The target is a CENP-V/GFA domain-containing protein from Pseudomonadota.

Target sequence: MAEPITRGYCQCQATAWEFTGAATWQCYCHCDDCRRNCAAPVVAWLGVPLRQFRWTGAAPKTRESSPGVFRHFCADCGSPMGFEADHYAGGMHLYAGSLEHPETFAPTFHVNYQAKLPWLQMNDDLVKYDGTLLHNPEDLSTYD

Starting binder sequence: QSAQQIASRFQMIAFRASGQSDEDQDKAIRELRKIIERVSKTNPALARKLQAHLESFIFLVEDRRERRRRRRQQ

In silico complex, binder last:
Amino acid sequence: MAEPITRGYCQCQATAWEFTGAATWQCYCHCDDCRRNCAAPVVAWLGVPLRQFRWTGAAPKTRESSPGVFRHFCADCGSPMGFEADHYAGGMHLYAGSLEHPETFAPTFHVNYQAKLPWLQMNDDLVKYDGTLLHNPEDLSTYD
Amino acid sequence: QSAQQIASRFQMIAFRASGQSDEDQDKAIRELRKIIERVSKTNPALARKLQAHLESFIFLVEDRRERRRRRRQQ
Repeated sequence: MAEPITRGYCQCQATAWEFTGAATWQCYCHCDDCRRNCAAPVVAWLGVPLRQFRWTGAAPKTRESSPGVFRHFCADCGSPMGFEADHYAGGMHLYAGSLEHPETFAPTFHVNYQAKLPWLQMNDDLVKYDGTLLHNPEDLSTYD
Repeated sequence: QSAQQIASRFQMIAFRASGQSDEDQDKAIRELRKIIERVSKTNPALARKLQAHLESFIFLVEDRRERRRRRRQQ
């Protein structure tokens, strides 16, 4: 059975990607870096293994924003397209706003919820995580 | 537990472990397998979806370990 293929593209459609199979996780991030990078009050992420991922359109431009952290964006329109950091287990992190079918985004948790802007109202029952996974998120597992 | 709550817990375990040691990641994989085993008894469709997520997480962990090995060889 062929695995499903998920596709995405930038605002101008020049830069595009696809991944096969299931995303590892889908979540919302409220941190300041995400907000500034995307000019958005919250950012919807999908994490996927590199072996499941490929660029299918024009090559993105890449910026090493800090050691080991790579941000990919469309060279023509500037859309943020991907994020890699060795500290996040080497996967590609994609933006749900780039999905060919953004209505299929299926988030299961929030990270950095302590940084959520007070005027942004979100009425969901998803688990909210304060802080980042890089700083030991064992609090989430103990709520089970 | 609802299907949504199970999926949330499952993905949170993976997300939490993604930046941790190889030993902690292996422990998380074992925990995720146990969840799938329990779910498979009452909700086989959900268990198949969770299995796909587990396979994705295993690939992610393997890619990280491979990238670390390549950097040490350079």

Nothing here is measured in the laboratory; all structures and binding effects are computational predictions.

The first trial changes binder Met12 to Phe in helix 1 and Leu60 to His in helix 3. In the starting design, which serves as the parent, Met12 rests against target Phe109, and Leu60 covers target Thr24, Trp25 and Pro49. Under these changes, predicted affinity moves sharply downward. The variant has no reliable bound structure. A polar histidine may suit that largely nonpolar patch poorly, but the two changes cannot be separated.

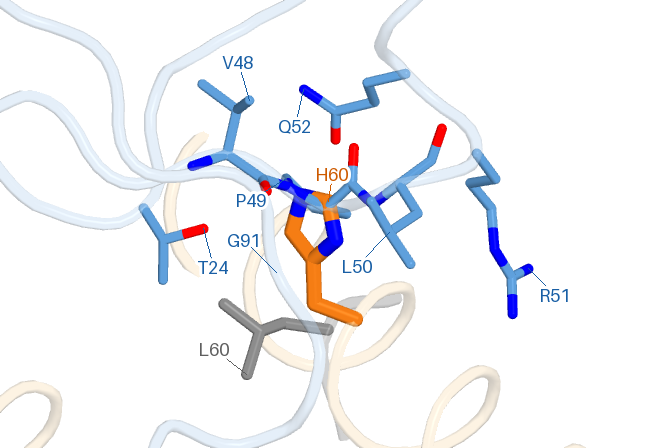
Leu60 to His, overlaid on the parent's pose near target Thr24, Pro49 and Gly91, with the old side chain gray, the new one orange and target residues blue. Here and below, any dashes link polar atoms that lie close in one sampled model; only those that persist from model to model count as bonds in the text.

The next trial pairs Met12 to Phe with Ser56 to Ala. Met12 touches target Phe109, while Ser56, in helix 3, hydrogen bonds to the target's Ala22 and Thr24 backbones and Thr24 side chain, and lies against Thr24 and Pro49. The pair is likely a large setback. No convincing placement emerges, so lost hydrogen bonds and added bulk both remain possible causes.

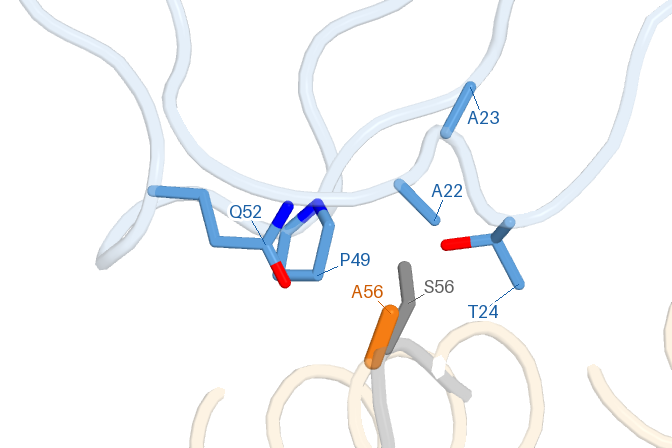
Ser56 to Ala, overlaid on the parent's pose beside target Ala22, Thr24 and Pro49.

In helix 1, Ser8 to His comes with Arg9 to Tyr. Ser8 sits against target Thr108 and hydrogen bonds to its backbone; Arg9 has no lasting partner on the target. Note on this pair: predicted binding goes far down. The new contacts are uncertain, though a histidine ring may not fit where a small hydroxyl reaches the target backbone.

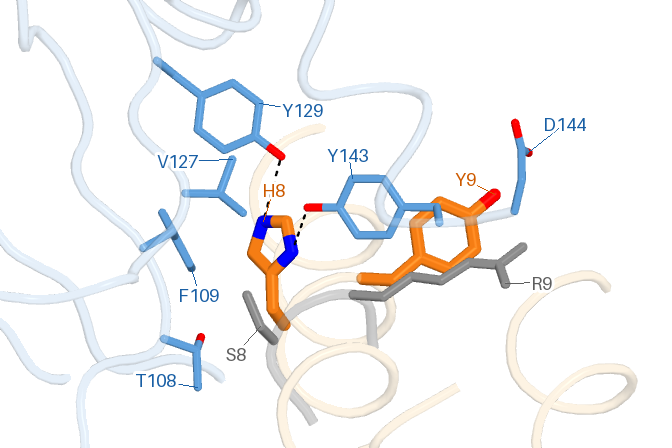
Ser8 to His and Arg9 to Tyr, with target Thr108, Phe109, Val127 and Tyr143.

The same helix next takes Gln4 to His and Gln11 to Met. Gln4 only grazes target Leu126. Gln11 lies among target Trp25, Thr108 and Phe109, hydrogen bonding to Thr108 and the Gln26 backbone. Under these changes, computed affinity falls steeply, and no dependable complex results. Methionine keeps roughly the length of glutamine but lacks its amide, which plausibly accounts for some of the loss.

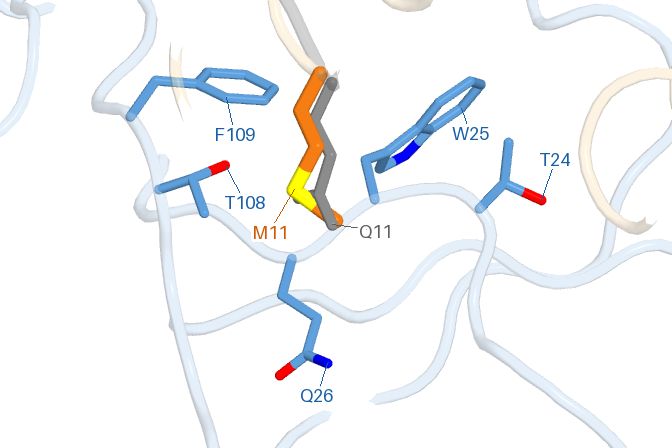
Gln11 to Met, overlaid on the parent's pose among target Trp25, Gln26, Thr108 and Phe109.

Another trial combines Arg16 to Ala in helix 1 with Phe59 to Asn in helix 3. Arg16 brushes target Leu133, and Phe59 lies across target Pro49, Arg51 and Gln52. The combination is likely a setback. Its binding geometry is unresolved; shortening two large side chains may simply give up useful surface.

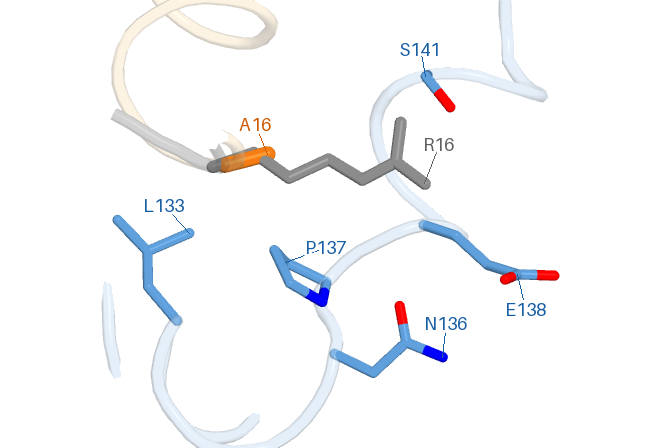
Arg16 to Ala, overlaid on the parent's pose near target Leu133, Asn136 and Glu138.

Ser56 to Met is tried alone, replacing the hydroxyl that bonds to target Ala22 and Thr24 beside Pro49. Note on this change: expected binding goes down sharply. The binder cannot be placed with confidence. Serine sits close to the target backbone here, so a long side chain probably lacks room.

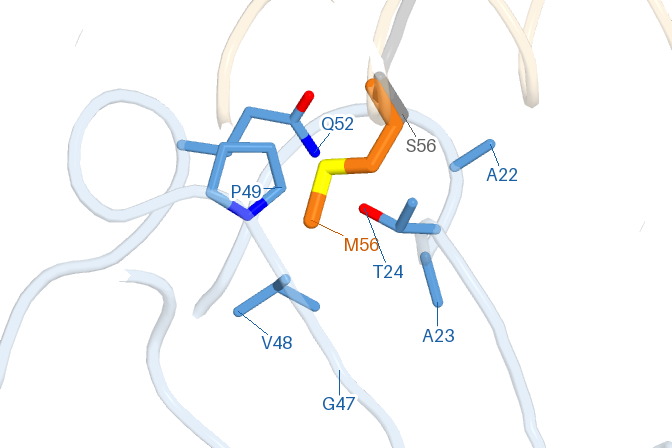
Ser56 to Met, overlaid on the parent's pose beside target Ala22, Thr24 and Pro49.

Ser56 to Ala is then combined with Phe59 to Asn. Both old residues touch target Pro49, with the serine also bonding to Ala22 and Thr24 and the ring reaching Arg51 and Gln52. Under this pair, predicted affinity moves upward, and the variant becomes the parent. Ala56 still fits against target Thr24 and Pro49, while Asn59 stays against Pro49 and Arg51 and hydrogen bonds to Gln52. Binder Glu66 gains a salt bridge to target Arg51, and binder Leu60 leaves target Thr24. The serine's hydrogen bonds thus appear dispensable. Each change has fared poorly with a different partner, so either those partners carry the cost or these neighbors work best together.

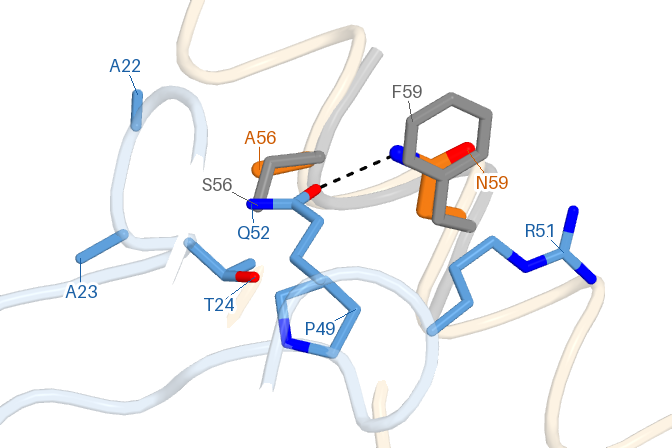
Ser56 to Ala and Phe59 to Asn, with target Thr24, Pro49, Arg51 and Gln52.

Next come Ile6 to Leu in helix 1 and His53 to Tyr in helix 3. Ile6 makes no consistent contact, whereas His53 hydrogen bonds to the backbone of target Ala23. These changes are likely a setback. Leu6 stays off the target, and Tyr53 leans on target Ala22 without the hydrogen bond. Binder Leu60 regains target Thr24, but the extra packing apparently does not repay the lost polar contact.

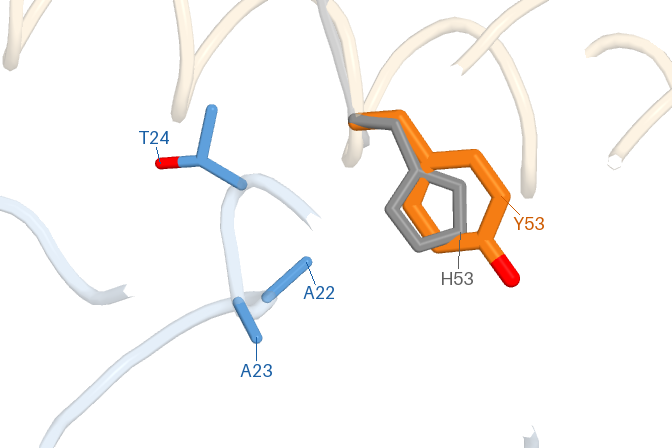
His53 to Tyr, beside target Ala22, Ala23 and Thr24.

Met12 to Phe and Leu60 to His return on the current parent, where Met12 touches target Tyr129 and Leu60 touches target Trp25 and Pro49. Note on this pairing: modelled binding goes far down. With no trustworthy structure, the cause stays open, although removing leucine from two nonpolar rings is a candidate.

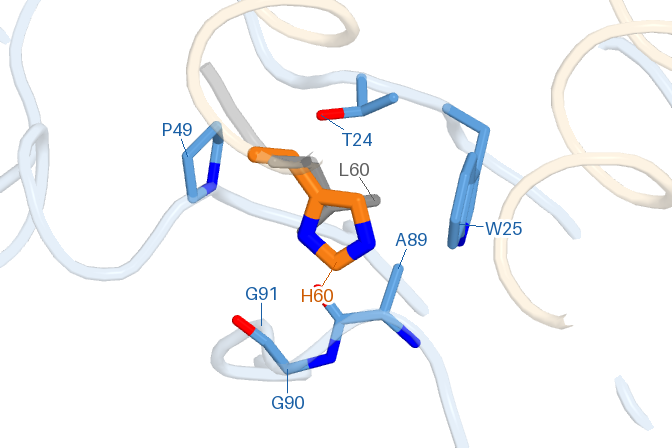
Leu60 to His, overlaid on the parent's pose near target Trp25, Pro49 and Gly90.

The following trial makes Arg9 to Ala and Leu60 to Gln. Arg9 has no steady hold on the target, and Leu60 lies on target Trp25 and Pro49. Under these changes, expected affinity drops a long way, leaving no well-defined complex. This parent may need nonpolar packing at position 60, though an effect of Ala9 cannot be excluded.

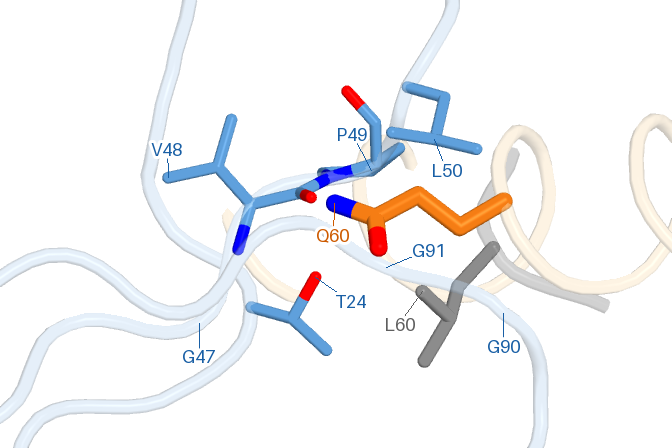
Leu60 to Gln, overlaid on the parent's pose near target Thr24, Pro49 and Gly91.

Ser8 to Gln alters a residue that nestles against target Thr108 and Val127 and bonds to the Thr108 backbone. The change is likely a major setback. Its contacts cannot be assigned reliably. Glutamine and the earlier histidine can both form hydrogen bonds, so serine's short reach is probably what suits this site.

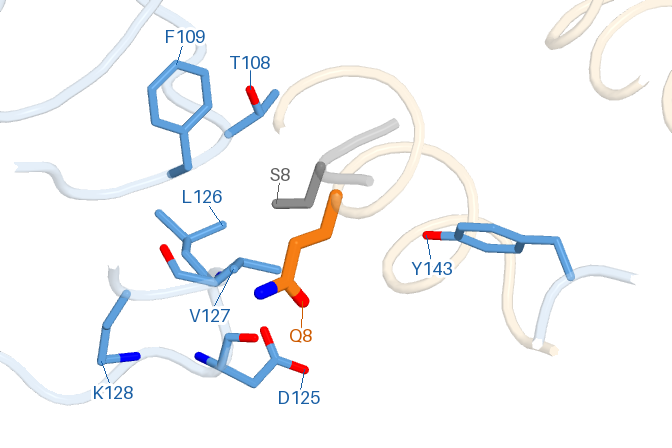
Ser8 to Gln, overlaid on the parent's pose beside target Thr108 and Val127.

Ile6 to Leu is now paired with Asn59 to Trp. Ile6 has no regular target partner; Asn59 touches target Pro49 and Arg51 and bonds to Gln52. Note on these changes: computed binding goes down heavily. No credible bound arrangement appears. Tryptophan removes the amide and may be too large, even for a site that holds phenylalanine in the starting design, but Leu6 is never tested alone.

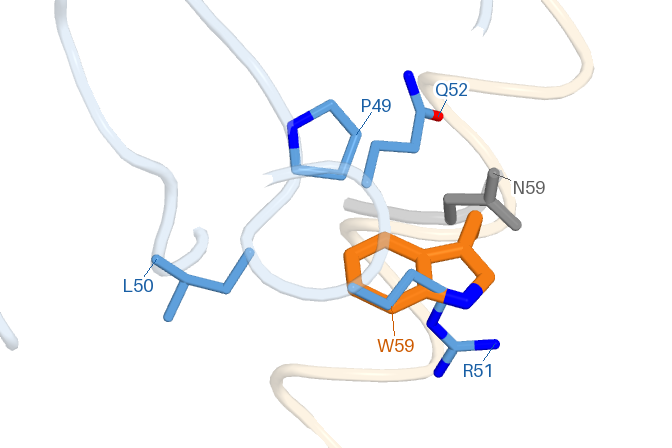
Asn59 to Trp, overlaid on the parent's pose with target Pro49, Arg51 and Gln52.

Farther along helix 3 comes Arg67 to Ile. This arginine forms salt bridges with target Glu84 and Asp86 in the starting design, but in the parent it only skims Leu50, Asp86 and Gly90. Under this change, predicted affinity moves strongly upward, and the variant becomes the parent. Ile67 settles against target Ala89. Binder Arg71 gains a salt bridge to target Asp86, while binder Glu66 loses its bridge to target Arg51. A compact hydrophobic group probably serves better here than a flexible, weakly engaged charge.

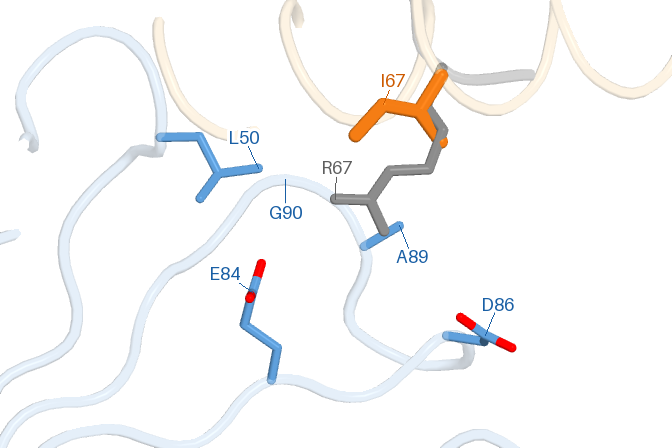
Arg67 to Ile, with target Leu50, Glu84, Asp86 and Ala89.

Met12 to Val shortens the helix 1 side chain that touches target Tyr129. It is likely a large setback. Val12 reaches both Phe109 and Tyr129 on the target, and binder Arg16 also meets Tyr129, while binder Gln1 loses target Tyr143. These contacts do not explain so large a drop; valine's branching near the backbone, which helices tend to disfavor, may contribute.

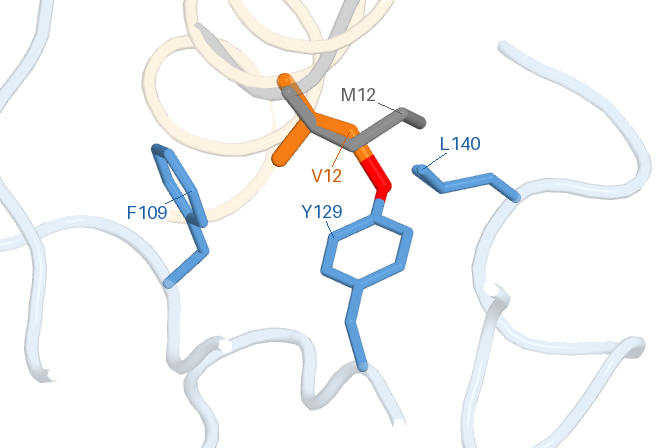
Met12 to Val, with target Phe109, Tyr129 and Leu140.

Ile67 to Glu replaces the side chain resting on target Ala89. Note on this change: predicted binding goes down steeply. Glu67 finds no stable partner. Binder Arg64 loses its hydrogen bond to the backbone of target His87, and binder Gln1 and Arg9 both leave target Tyr143. The likely cost is lost nonpolar packing, perhaps compounded by repulsion from target Glu84 and Asp86.

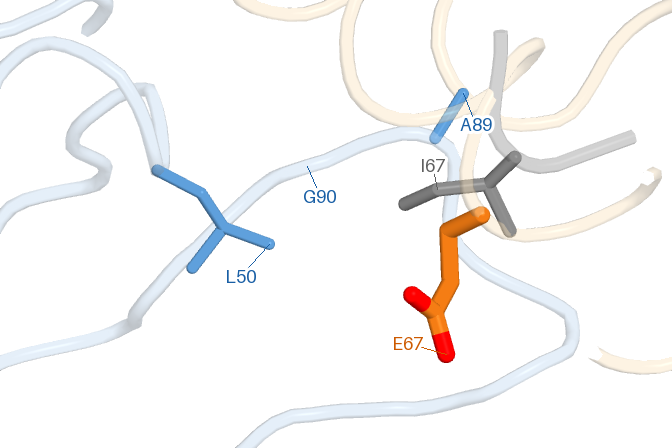
Ile67 to Glu, near target Leu50, Ala89 and Gly90.

Met12 to Phe is next joined by Ile35 to Thr. Met12 touches target Tyr129, and Ile35, in helix 2, has no persistent target contact. The pair is likely an improvement, and both changes pass into the parent. Phe12 lies against target Phe109 and Tyr129, while Thr35 stays off the interface. An aromatic cluster is the natural explanation, but Thr35 may contribute, and the earlier losses with Phe12 suggest that its value depends on the surrounding sequence.

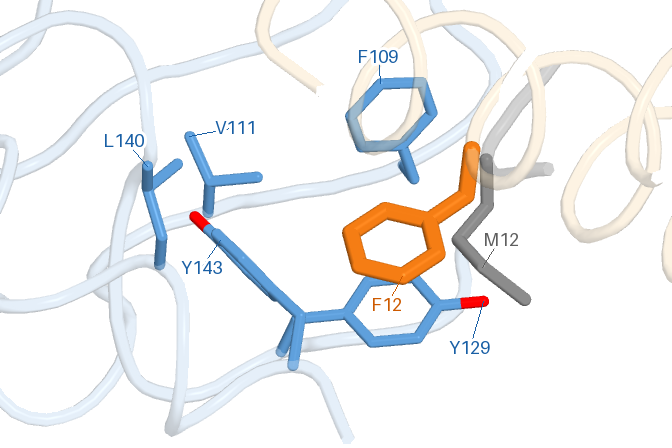
Met12 to Phe, with target Phe109, Val111 and Tyr129.

Val39 to Ala, in helix 2, is tried with Leu60 to His. Val39 has no steady contact, and Leu60 now sits against target Pro49 and Gly91. Under these changes, modelled affinity hardly moves, and the parent is kept. Ala39 remains unengaged, while His60 touches target Pro49 and Gly90 and hydrogen bonds to the Gly90 and Gly91 backbones. Those bonds may offset the loss of leucine. Phe12 and His60 are tolerated together here, possibly because position 60 in this parent no longer relies on target Trp25.

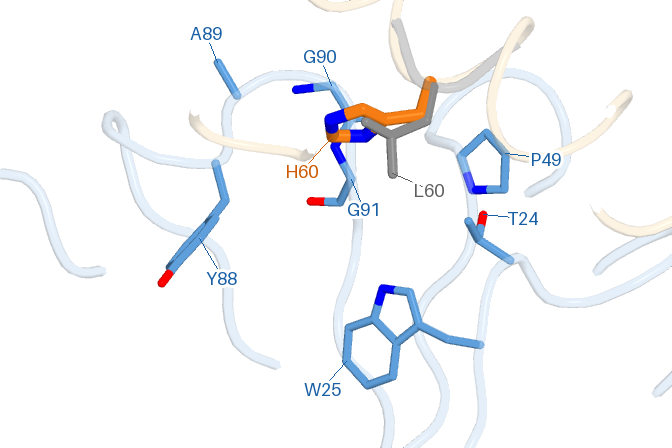
Leu60 to His, with target Trp25, Pro49, Gly90 and Gly91.

Arg16 to Leu in helix 1 is combined with Ala52 to Ile in helix 3. The old residues make only glancing contact, with target Leu133 and Ala22 respectively. The pair is likely a setback. Leu16 meets target Thr132 and Leu134, while Ile52 still scarcely reaches Ala22. Binder Asn59 gains a hydrogen bond to target Arg51, but binder Ala56 comes away from target Pro49. The changes may disturb the close seating of helix 3, though neither can be singled out.

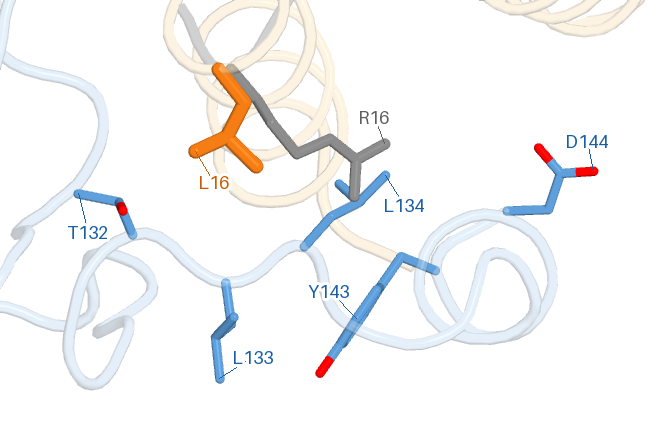
Arg16 to Leu, beside target Thr132, Leu133 and Leu134.

The best design overall carries Met12 to Phe, Ile35 to Thr, Ser56 to Ala, Phe59 to Asn and Arg67 to Ile, and is predicted to bind far better than the start.

Final binder sequence: QSAQQIASRFQFIAFRASGQSDEDQDKAIRELRKTIERVSKTNPALARKLQAHLEAFINLVEDRREIRRRRRQQ

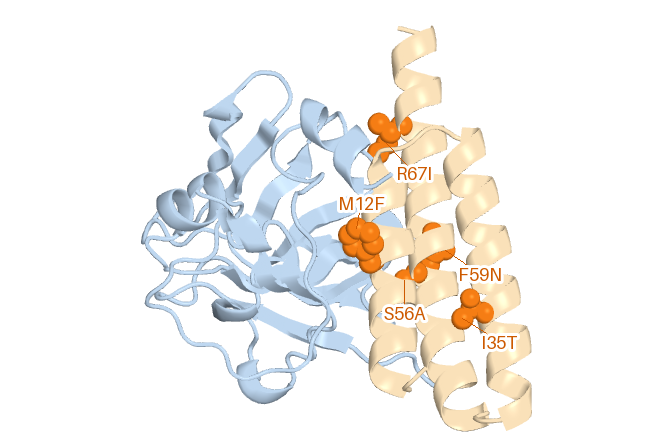
The whole final complex, with the target pale blue, the binder pale orange and side chains that differ from the start as orange spheres.

The predictions favor a binder that holds this target with helices 1 and 3. On helix 1, they favor a small serine at position 8 against target Thr108, and a glutamine at 11 bonding to target Gln26 and Thr108. Beside these, aromatic rings suit the nonpolar surface: binder Phe12 meets target Phe109 and Tyr129, and binder Phe15, never varied, covers target Trp25, Phe109, Val111, Leu133 and Leu134.

On helix 3, the preferred set is histidine at 53 for the target's Ala23 backbone, alanine at 56 against its Thr24 and Pro49, asparagine at 59 for its Gln52, and hydrophobic isoleucine at 67 on its Ala89. Leucine is the dependable choice at 60, with histidine tolerated in only one background. Binder Glu62 and Asp63 pair with target Arg51, binder Arg64 with the backbone of target His87, and binder Arg71 with target Asp86, although no trial changes them.

The clearest things to avoid, each from a single change, are a longer side chain at 8 or 56, valine at 12 and a negative charge at 67. Paired changes also argue, less firmly, against methionine at 11, tyrosine at 53, tryptophan at 59, glutamine at 60, and leucine at 16 together with isoleucine at 52.